# Fitting a nanobody to holo-[acyl-carrier-protein] synthase

An aspartate sits at the end of a β-strand, a negative charge on the rim of a surface rich in isoleucine and leucine. It marks the binding site on our target, holo-[acyl-carrier-protein] synthase from *Roseiflexus castenholzii*. Every structure and binding outcome here is predicted, not measured.

Target sequence: MIYTGIDIVAVDRIRRAVERWGDRFIQRIFSTAETALCHGRTESLAARWAAKEAVAKLLGVGLRGIGGAGGVAFHDIEALADAHGRPMVILRGAAQARARELGIDSIRLSLSHDHGLAIAIAIALSSPTPRRRMPW

Starting nanobody: QVQLQESGGGLVQAGGSLRLSCAASGYISSLILTAWYRQAPGKEREFVAAILGEGIAEYADSVKGRFTISRDNAKNTVYLQMNSLKPEDTAVYYCAAYVLVNGKLNSYWGQGTQVTVSS

Predicted starting complex, target first:
Amino acid sequence: MIYTGIDIVAVDRIRRAVERWGDRFIQRIFSTAETALCHGRTESLAARWAAKEAVAKLLGVGLRGIGGAGGVAFHDIEALADAHGRPMVILRGAAQARARELGIDSIRLSLSHDHGLAIAIAIALSSPTPRRRMPW
Amino acid sequence: QVQLQESGGGLVQAGGSLRLSCAASGYISSLILTAWYRQAPGKEREFVAAILGEGIAEYADSVKGRFTISRDNAKNTVYLQMNSLKPEDTAVYYCAAYVLVNGKLNSYWGQGTQVTVSS
Repeated sequence: MIYTGIDIVAVDRIRRAVERWGDRFIQRIFSTAETALCHGRTESLAARWAAKEAVAKLLGVGLRGIGGAGGVAFHDIEALADAHGRPMVILRGAAQARARELGIDSIRLSLSHDHGLAIAIAIALSSPTPRRRMPW
Repeated sequence: QVQLQESGGGLVQAGGSLRLSCAASGYISSLILTAWYRQAPGKEREFVAAILGEGIAEYADSVKGRFTISRDNAKNTVYLQMNSLKPEDTAVYYCAAYVLVNGKLNSYWGQGTQVTVSS
């Protein structure tokens, strides 16, 4: 089974959030590792925001804002880099649990930004596995 | 492999309106999103608006509330309705299609259409 998620975000939306809320916004949305990879570049933060949204769509779940119960937190989805500098996804908590339900072992991520637009595409494959019985 | 044709540009007075069209043809089955960019003389190209295949739109802050992007799936055409035009909106407007090819996001561009807003 193939799972996909796509998202776009205007870089200015992220820039305005950083200008208005500063480190409070950054720390609530991005991990320290994600922030370090961005080197202060708003385009890179926007691409990782789009990545979190794209992965949430791929998993068929919503991203909750800050500190809410249920759903998937922004920190449960990290967009980092592998040893070759390629984007990679780390799942935790509810996002990880949802991926296990779907039989997803890994998610491929493509990030781009282009003159003020950030774009993220997430793709995963799963093999059929016995599901838990669904109530209905 | 994707061809884009922009139209609808022209000369308009400040406060007026224009509607740009971007018609897509060719291999469009892997088209992910369509975007409008603009470039004024001596300036860098800048993002204006984008629409995903499902119809979710995003805008640059400078055009929010004045510009609307929309899609007619039957015609494979994306529109940019530009209202309350300002001299600062004067630019060549480019349509771009973003397509997934072999796991990479590629872009295809139209030739551009001139928009001139006189004061």

Numbering is sequential along each chain and follows no antibody scheme. That aspartate is the target's Asp114, where the binder's Tyr98 and Tyr37 both make hydrogen bonds, the latter to its backbone. The binder's Phe47 lies against the adjoining turn, while aliphatic CDR residues cover the strands.

## 1. Ile56→Lys

Ile56, in the binder's CDR2, only grazes the target's Ile8 and Lys57. Once the swap is made, the binder is predicted to grip more tightly than the starting design does. Lys56 forms a salt bridge with the target's Asp7, probably putting an underused position to work. This mutant becomes the current lead.

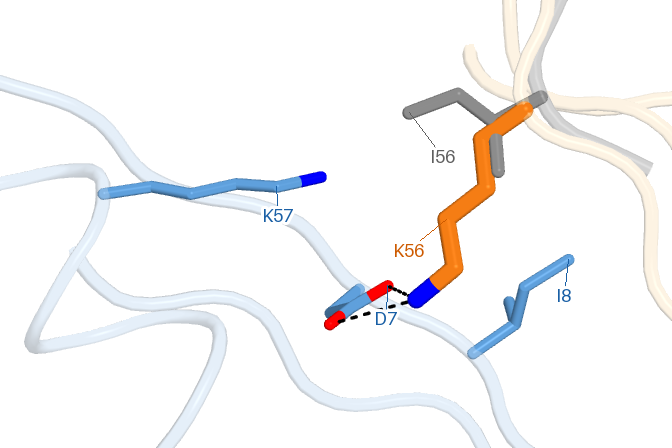
Ile56→Lys, with the old side chain gray, the new one orange, and the target's Asp7, Ile8 and Lys57 blue. Dashes in these pictures mark polar contacts in a single prediction; the discussion ignores those that don't recur across predictions.

## 2. Glu54→Lys/Tyr98→Arg

Glu54 in CDR2 pairs with the target's Lys57, while Tyr98 in CDR3 bonds to Asp114 and rests on Ile119. With both swaps in place, the modelled engagement is far worse than the current lead's. Lys54 finds no lasting partner, although Arg98 bridges to Asp114 and keeps Ile119. The broken ion pair, the missing aromatic ring or both could be responsible.

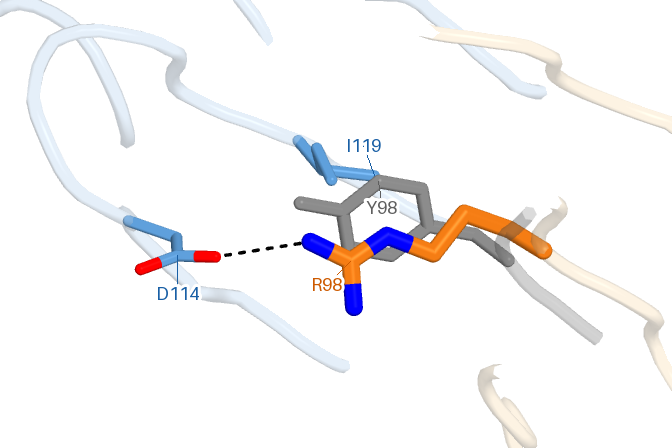
Tyr98→Arg beside the target's Asp114 and Ile119.

## 3. Glu58→Ala

Glu58 in CDR2 lies along the target's Ile8, Val9 and Ala10, hydrogen-bonding to the Ala10 backbone and pairing with Arg13. In silico, the mutant's affinity is on par with that of the current lead, which stays. Ala58 touches only Ile8, and the binder's Tyr37 settles against Asp114. The glutamate's polar contacts seem to add little, perhaps because they scarcely repay the cost of shedding water.

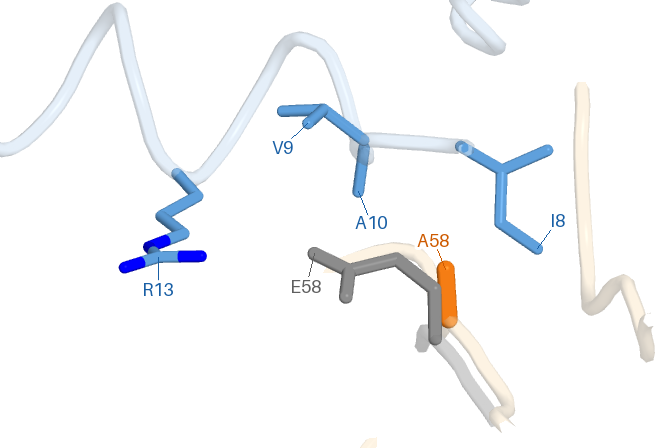
Glu58→Ala with the target's Ile8, Val9, Ala10 and Arg13.

## 4. Glu54→Met/Leu105→Thr

Glu54 bridges to the target's Lys57, and Leu105 in CDR3 covers Ile119 and Ile121. Once both are swapped, the binder is expected to hold more loosely than the current lead. Met54 makes no consistent contact, and Thr105 merely brushes Ser110, Ser112 and Ile121. A salt bridge and hydrophobic packing disappear together, so either loss may matter.

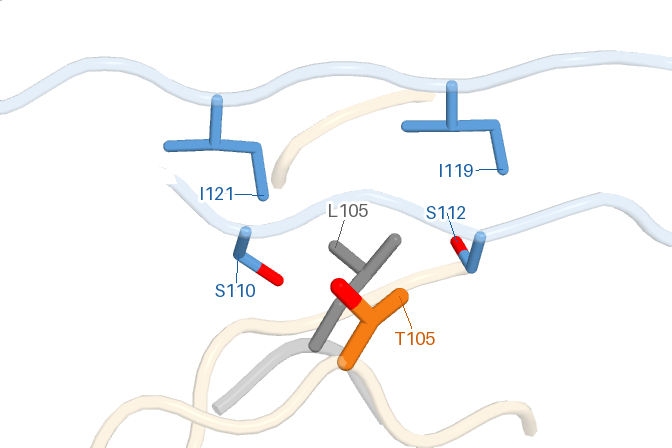
Leu105→Thr with the target's Ser110, Ser112, Ile119 and Ile121.

## 5. Leu31→Ile

Leu31 in CDR1 has no regular partner on the target. With isoleucine in place, the target is predicted to be engaged about as well as by the current lead. Ile31 also stays clear of the surface, which likely explains the indifference despite a few shifted contacts elsewhere. The swap is not kept.

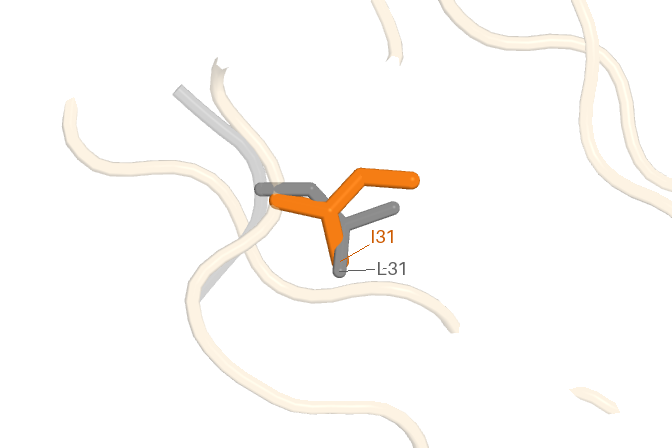
Leu31→Ile, with no target residue near enough to draw.

## 6. Ile28→Thr

Ile28, also in CDR1, makes no persistent contact with the target. The mutant's computed affinity is about level with the current lead's. Thr28 finds no partner either, suggesting that the interface hardly senses this change in polarity. The lead retains Ile28.

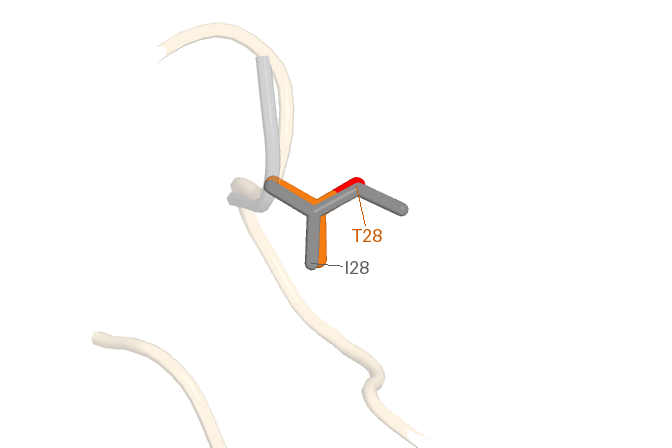
Ile28→Thr, with no target residue within drawing range.

## 7. Tyr98→Lys/Leu105→Met

In CDR3, Tyr98 meets the target's Asp114 and Ile119, and Leu105 meets Ile119 and Ile121. Once these swaps are made, the predicted grip is looser than the current lead's. Yet Lys98 forms a salt bridge with Asp114, and both new residues keep the hydrophobic partners. The contacts offer no clear explanation, though the binder's Lys56 now approaches the target's like-charged Arg13. Two flexible side chains may also cost more to immobilize.

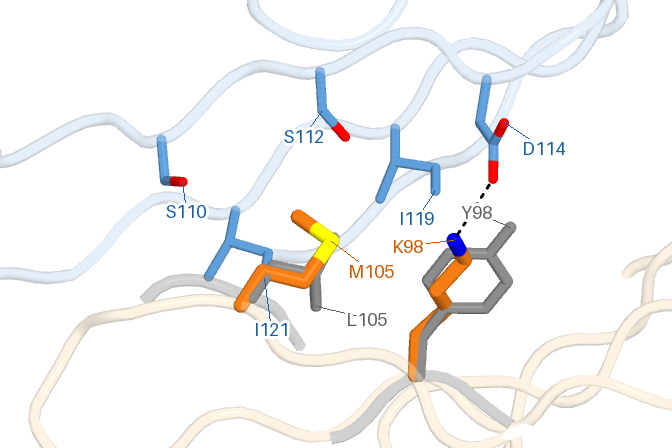
Tyr98→Lys/Leu105→Met with the target's Ser110, Ser112, Asp114, Ile119 and Ile121.

## 8. Glu58→Val/Leu105→Ile

The binder's Glu58 contacts Ile8 through Ala10 and Arg13, while its Leu105 rests on Ile119 and Ile121. With this pair in place, modelled engagement is better than the current lead's. Val58 touches just Ile8, but Ile105 keeps both isoleucines and adds the target's Ser110, Leu111 and Ser112. The backbone of the binder's Gly103 also gains a hydrogen bond to Ser110.

Since alanine at 58 changes little, the broader CDR3 packing is a plausible cause, but neither swap is tested alone. Both join Lys56 in the new lead.

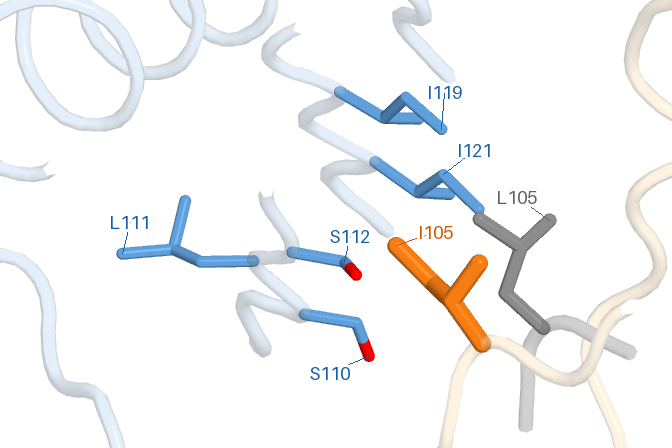
Leu105→Ile with the target's Ser110, Leu111, Ser112, Ile119 and Ile121.

## 9. Val58→Trp/Tyr98→Asn

Val58 leans on the target's Ile8, and Tyr98 spans Asp114 and Ile119. In silico, affinity falls far below the current lead's. The mutant cannot be placed reliably on the target, so there are no new contacts to interpret. Tryptophan might crowd the strand, or asparagine might be too short to do the tyrosine's job.

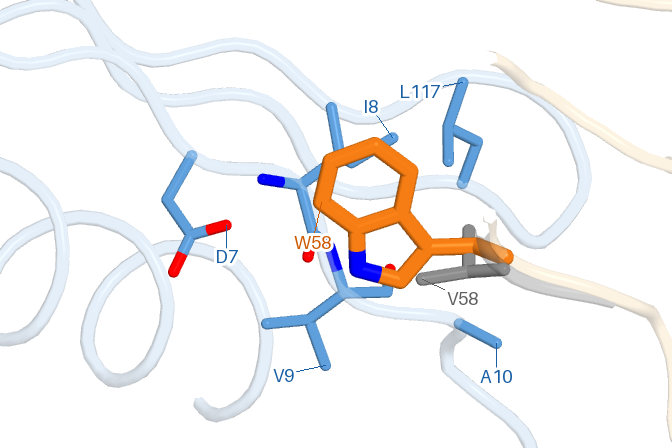
Val58→Trp, superposed on the current lead's pose, with the target's Asp7, Ile8, Val9, Ala10 and Leu117.

## 10. Ala50→Leu/Gly103→His

Ala50 in CDR2 sits against the target's Leu117, and Gly103 in CDR3 bonds through its backbone to Ser110. Once both are enlarged, the binder is predicted to grip far more loosely than the current lead. His103 keeps that bond and reaches Arg108, while Leu50 trades Leu117 for Ile8. The binder's Leu33 leaves Ile119, and its Tyr37 lets go of Asp114. Added bulk seems to displace the interface, though either swap could contribute.

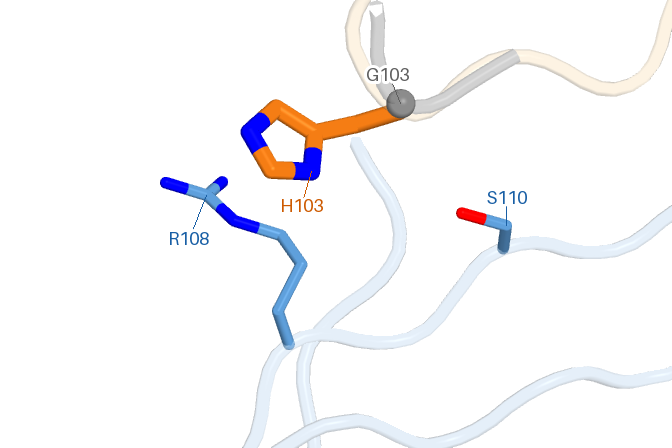
Gly103→His beside the target's Arg108 and Ser110.

## 11. Ala35→Trp

Ala35, at the end of CDR1, is just within reach of the target's Leu117. The mutant's computed affinity declines steeply relative to the current lead. No trustworthy binding geometry emerges. The alanine's light contact probably reflects a narrow gap that cannot take an indole ring.

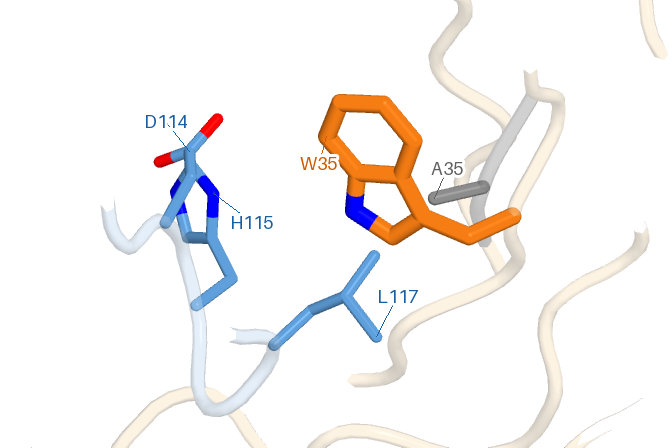
Ala35→Trp with the target's Asp114, His115 and Leu117.

## 12. Tyr98→Trp

Here the binder's Tyr98, partner of Asp114 and Ile119, changes alone. With tryptophan in place, predicted engagement is worse than the current lead's. Trp98 keeps Ile119 but loses the hydrogen bond, and the binder's Ile105 slips off Leu111 and Ser112. A new bridge from framework Arg45 to Asp114 apparently fails to compensate. Together with the arginine, lysine and asparagine mutants, this suggests that the site prefers tyrosine's combination of ring and hydroxyl.

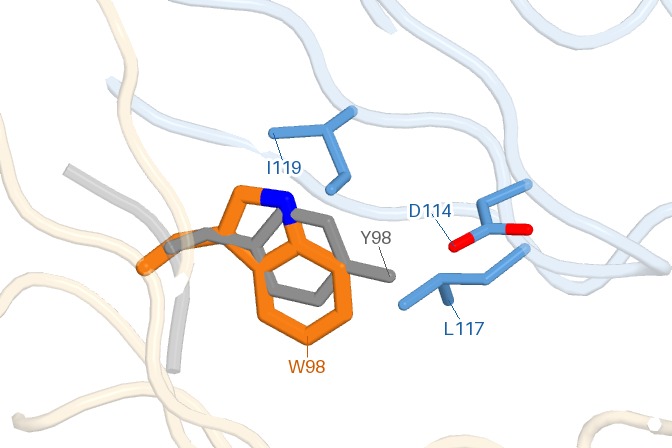
Tyr98→Trp with the target's Asp114, Leu117 and Ile119.

## 13. Ala35→Tyr

The binder's Ala35 again starts in glancing contact with Leu117. Once it becomes tyrosine, the expected grip is far looser than the current lead's, and the complex has no dependable arrangement. A ring bearing a hydroxyl fares much like tryptophan, pointing to size as the likely problem.

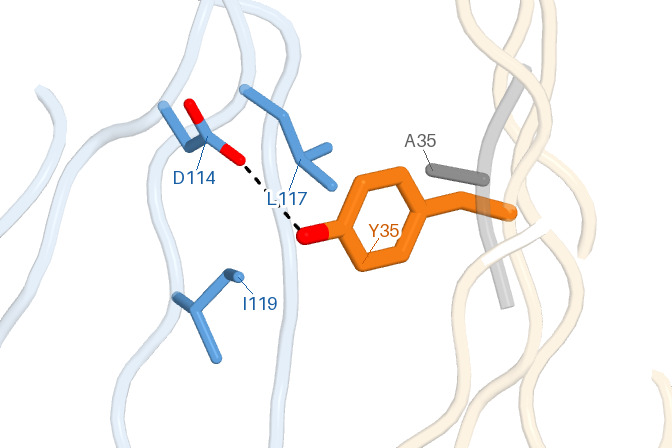
Ala35→Tyr with the target's Asp114, Leu117 and Ile119.

## 14. Ile105→Tyr

Ile105 in CDR3 straddles two target strands, touching Ser110 through Ser112, Ile119 and Ile121. With tyrosine in place, the target is modelled as less well engaged than by the current lead. Tyr105 retains only Ile121, and the binder's Tyr98 loses its hydrogen bond to Asp114. The larger, flat ring probably keeps the loop from seating closely.

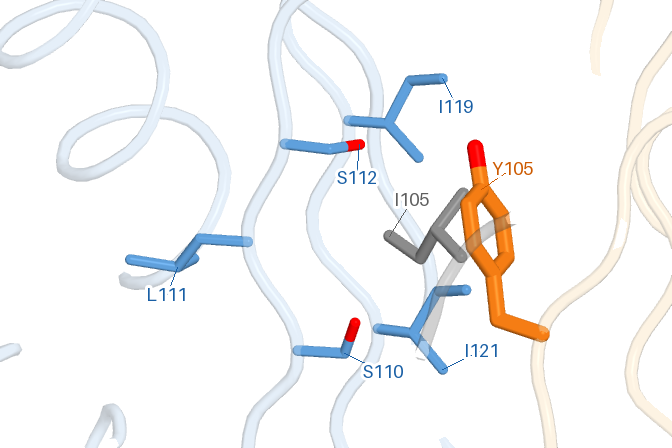
Ile105→Tyr with the target's Ser110, Leu111, Ser112, Ile119 and Ile121.

## 15. Ile32→Pro/Ile105→Pro

Ile32 in CDR1 covers the target's Ile6 and Ile121, while Ile105 spans the Ser110 and Ile119 strands. In silico, this mutant's affinity declines relative to the current lead. Pro32 no longer holds the target, Pro105 keeps only Ile121, and the binder's Gly103 loses its bond to Ser110. Proline's short reach and constrained backbone could be costly in either loop.

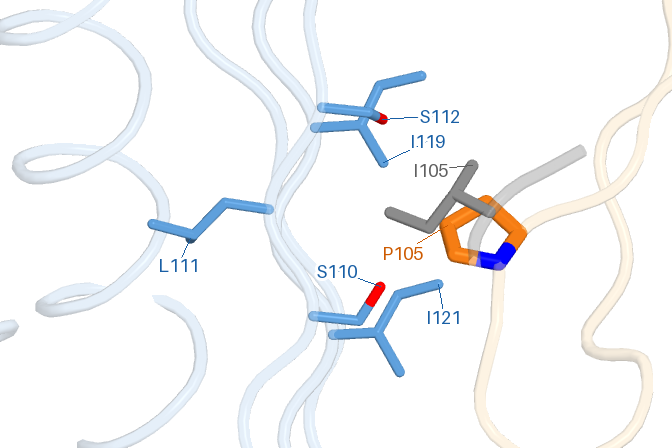
Ile105→Pro with the target's Ser110, Leu111, Ser112, Ile119 and Ile121.

## What the target asks of a binder

The best design is mutant 8, carrying Ile56→Lys/Glu58→Val/Leu105→Ile. It is predicted to bind far better than the starting nanobody, and its interface is modelled with confidence.

Final sequence: QVQLQESGGGLVQAGGSLRLSCAASGYISSLILTAWYRQAPGKEREFVAAILGEGKAVYADSVKGRFTISRDNAKNTVYLQMNSLKPEDTAVYYCAAYVLVNGKINSYWGQGTQVTVSS

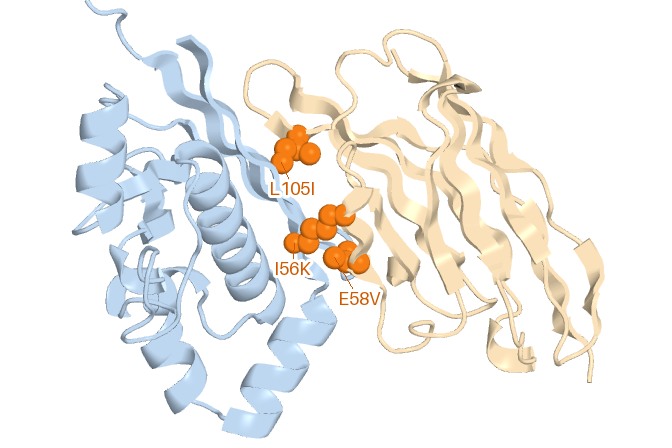
The whole final complex, with the target pale blue, the binder pale orange and the side chains that differ from the start as orange spheres.

The predictions favor aliphatic cover for the target's Ile6, Ile8, Ile119 and Ile121, supplied by the binder's Ile32, Leu33, Leu52, Val58, Leu100 and Ile105. Isoleucine gives the broadest packing of the residues tried at 105, and a small nonpolar side chain suffices at 58. At the rim, they favor the binder's Tyr98 against Asp114, Lys56 against Asp7 and, less certainly, Glu54 against Lys57. Framework residues Tyr37, Arg45 and Phe47 hold the target's His115 turn, and Asp61 pairs with its Arg16, though none of these is varied.

The predictions argue against aromatic bulk at binder positions 35 and 105, and against replacing Tyr98, even for a salt bridge. Combined swaps also cast doubt on larger residues at 50 and 103, tryptophan at 58, and proline at 32 or 105. This surface appears to want close-fitting side chains on its strands, with complementary polar groups at the edge.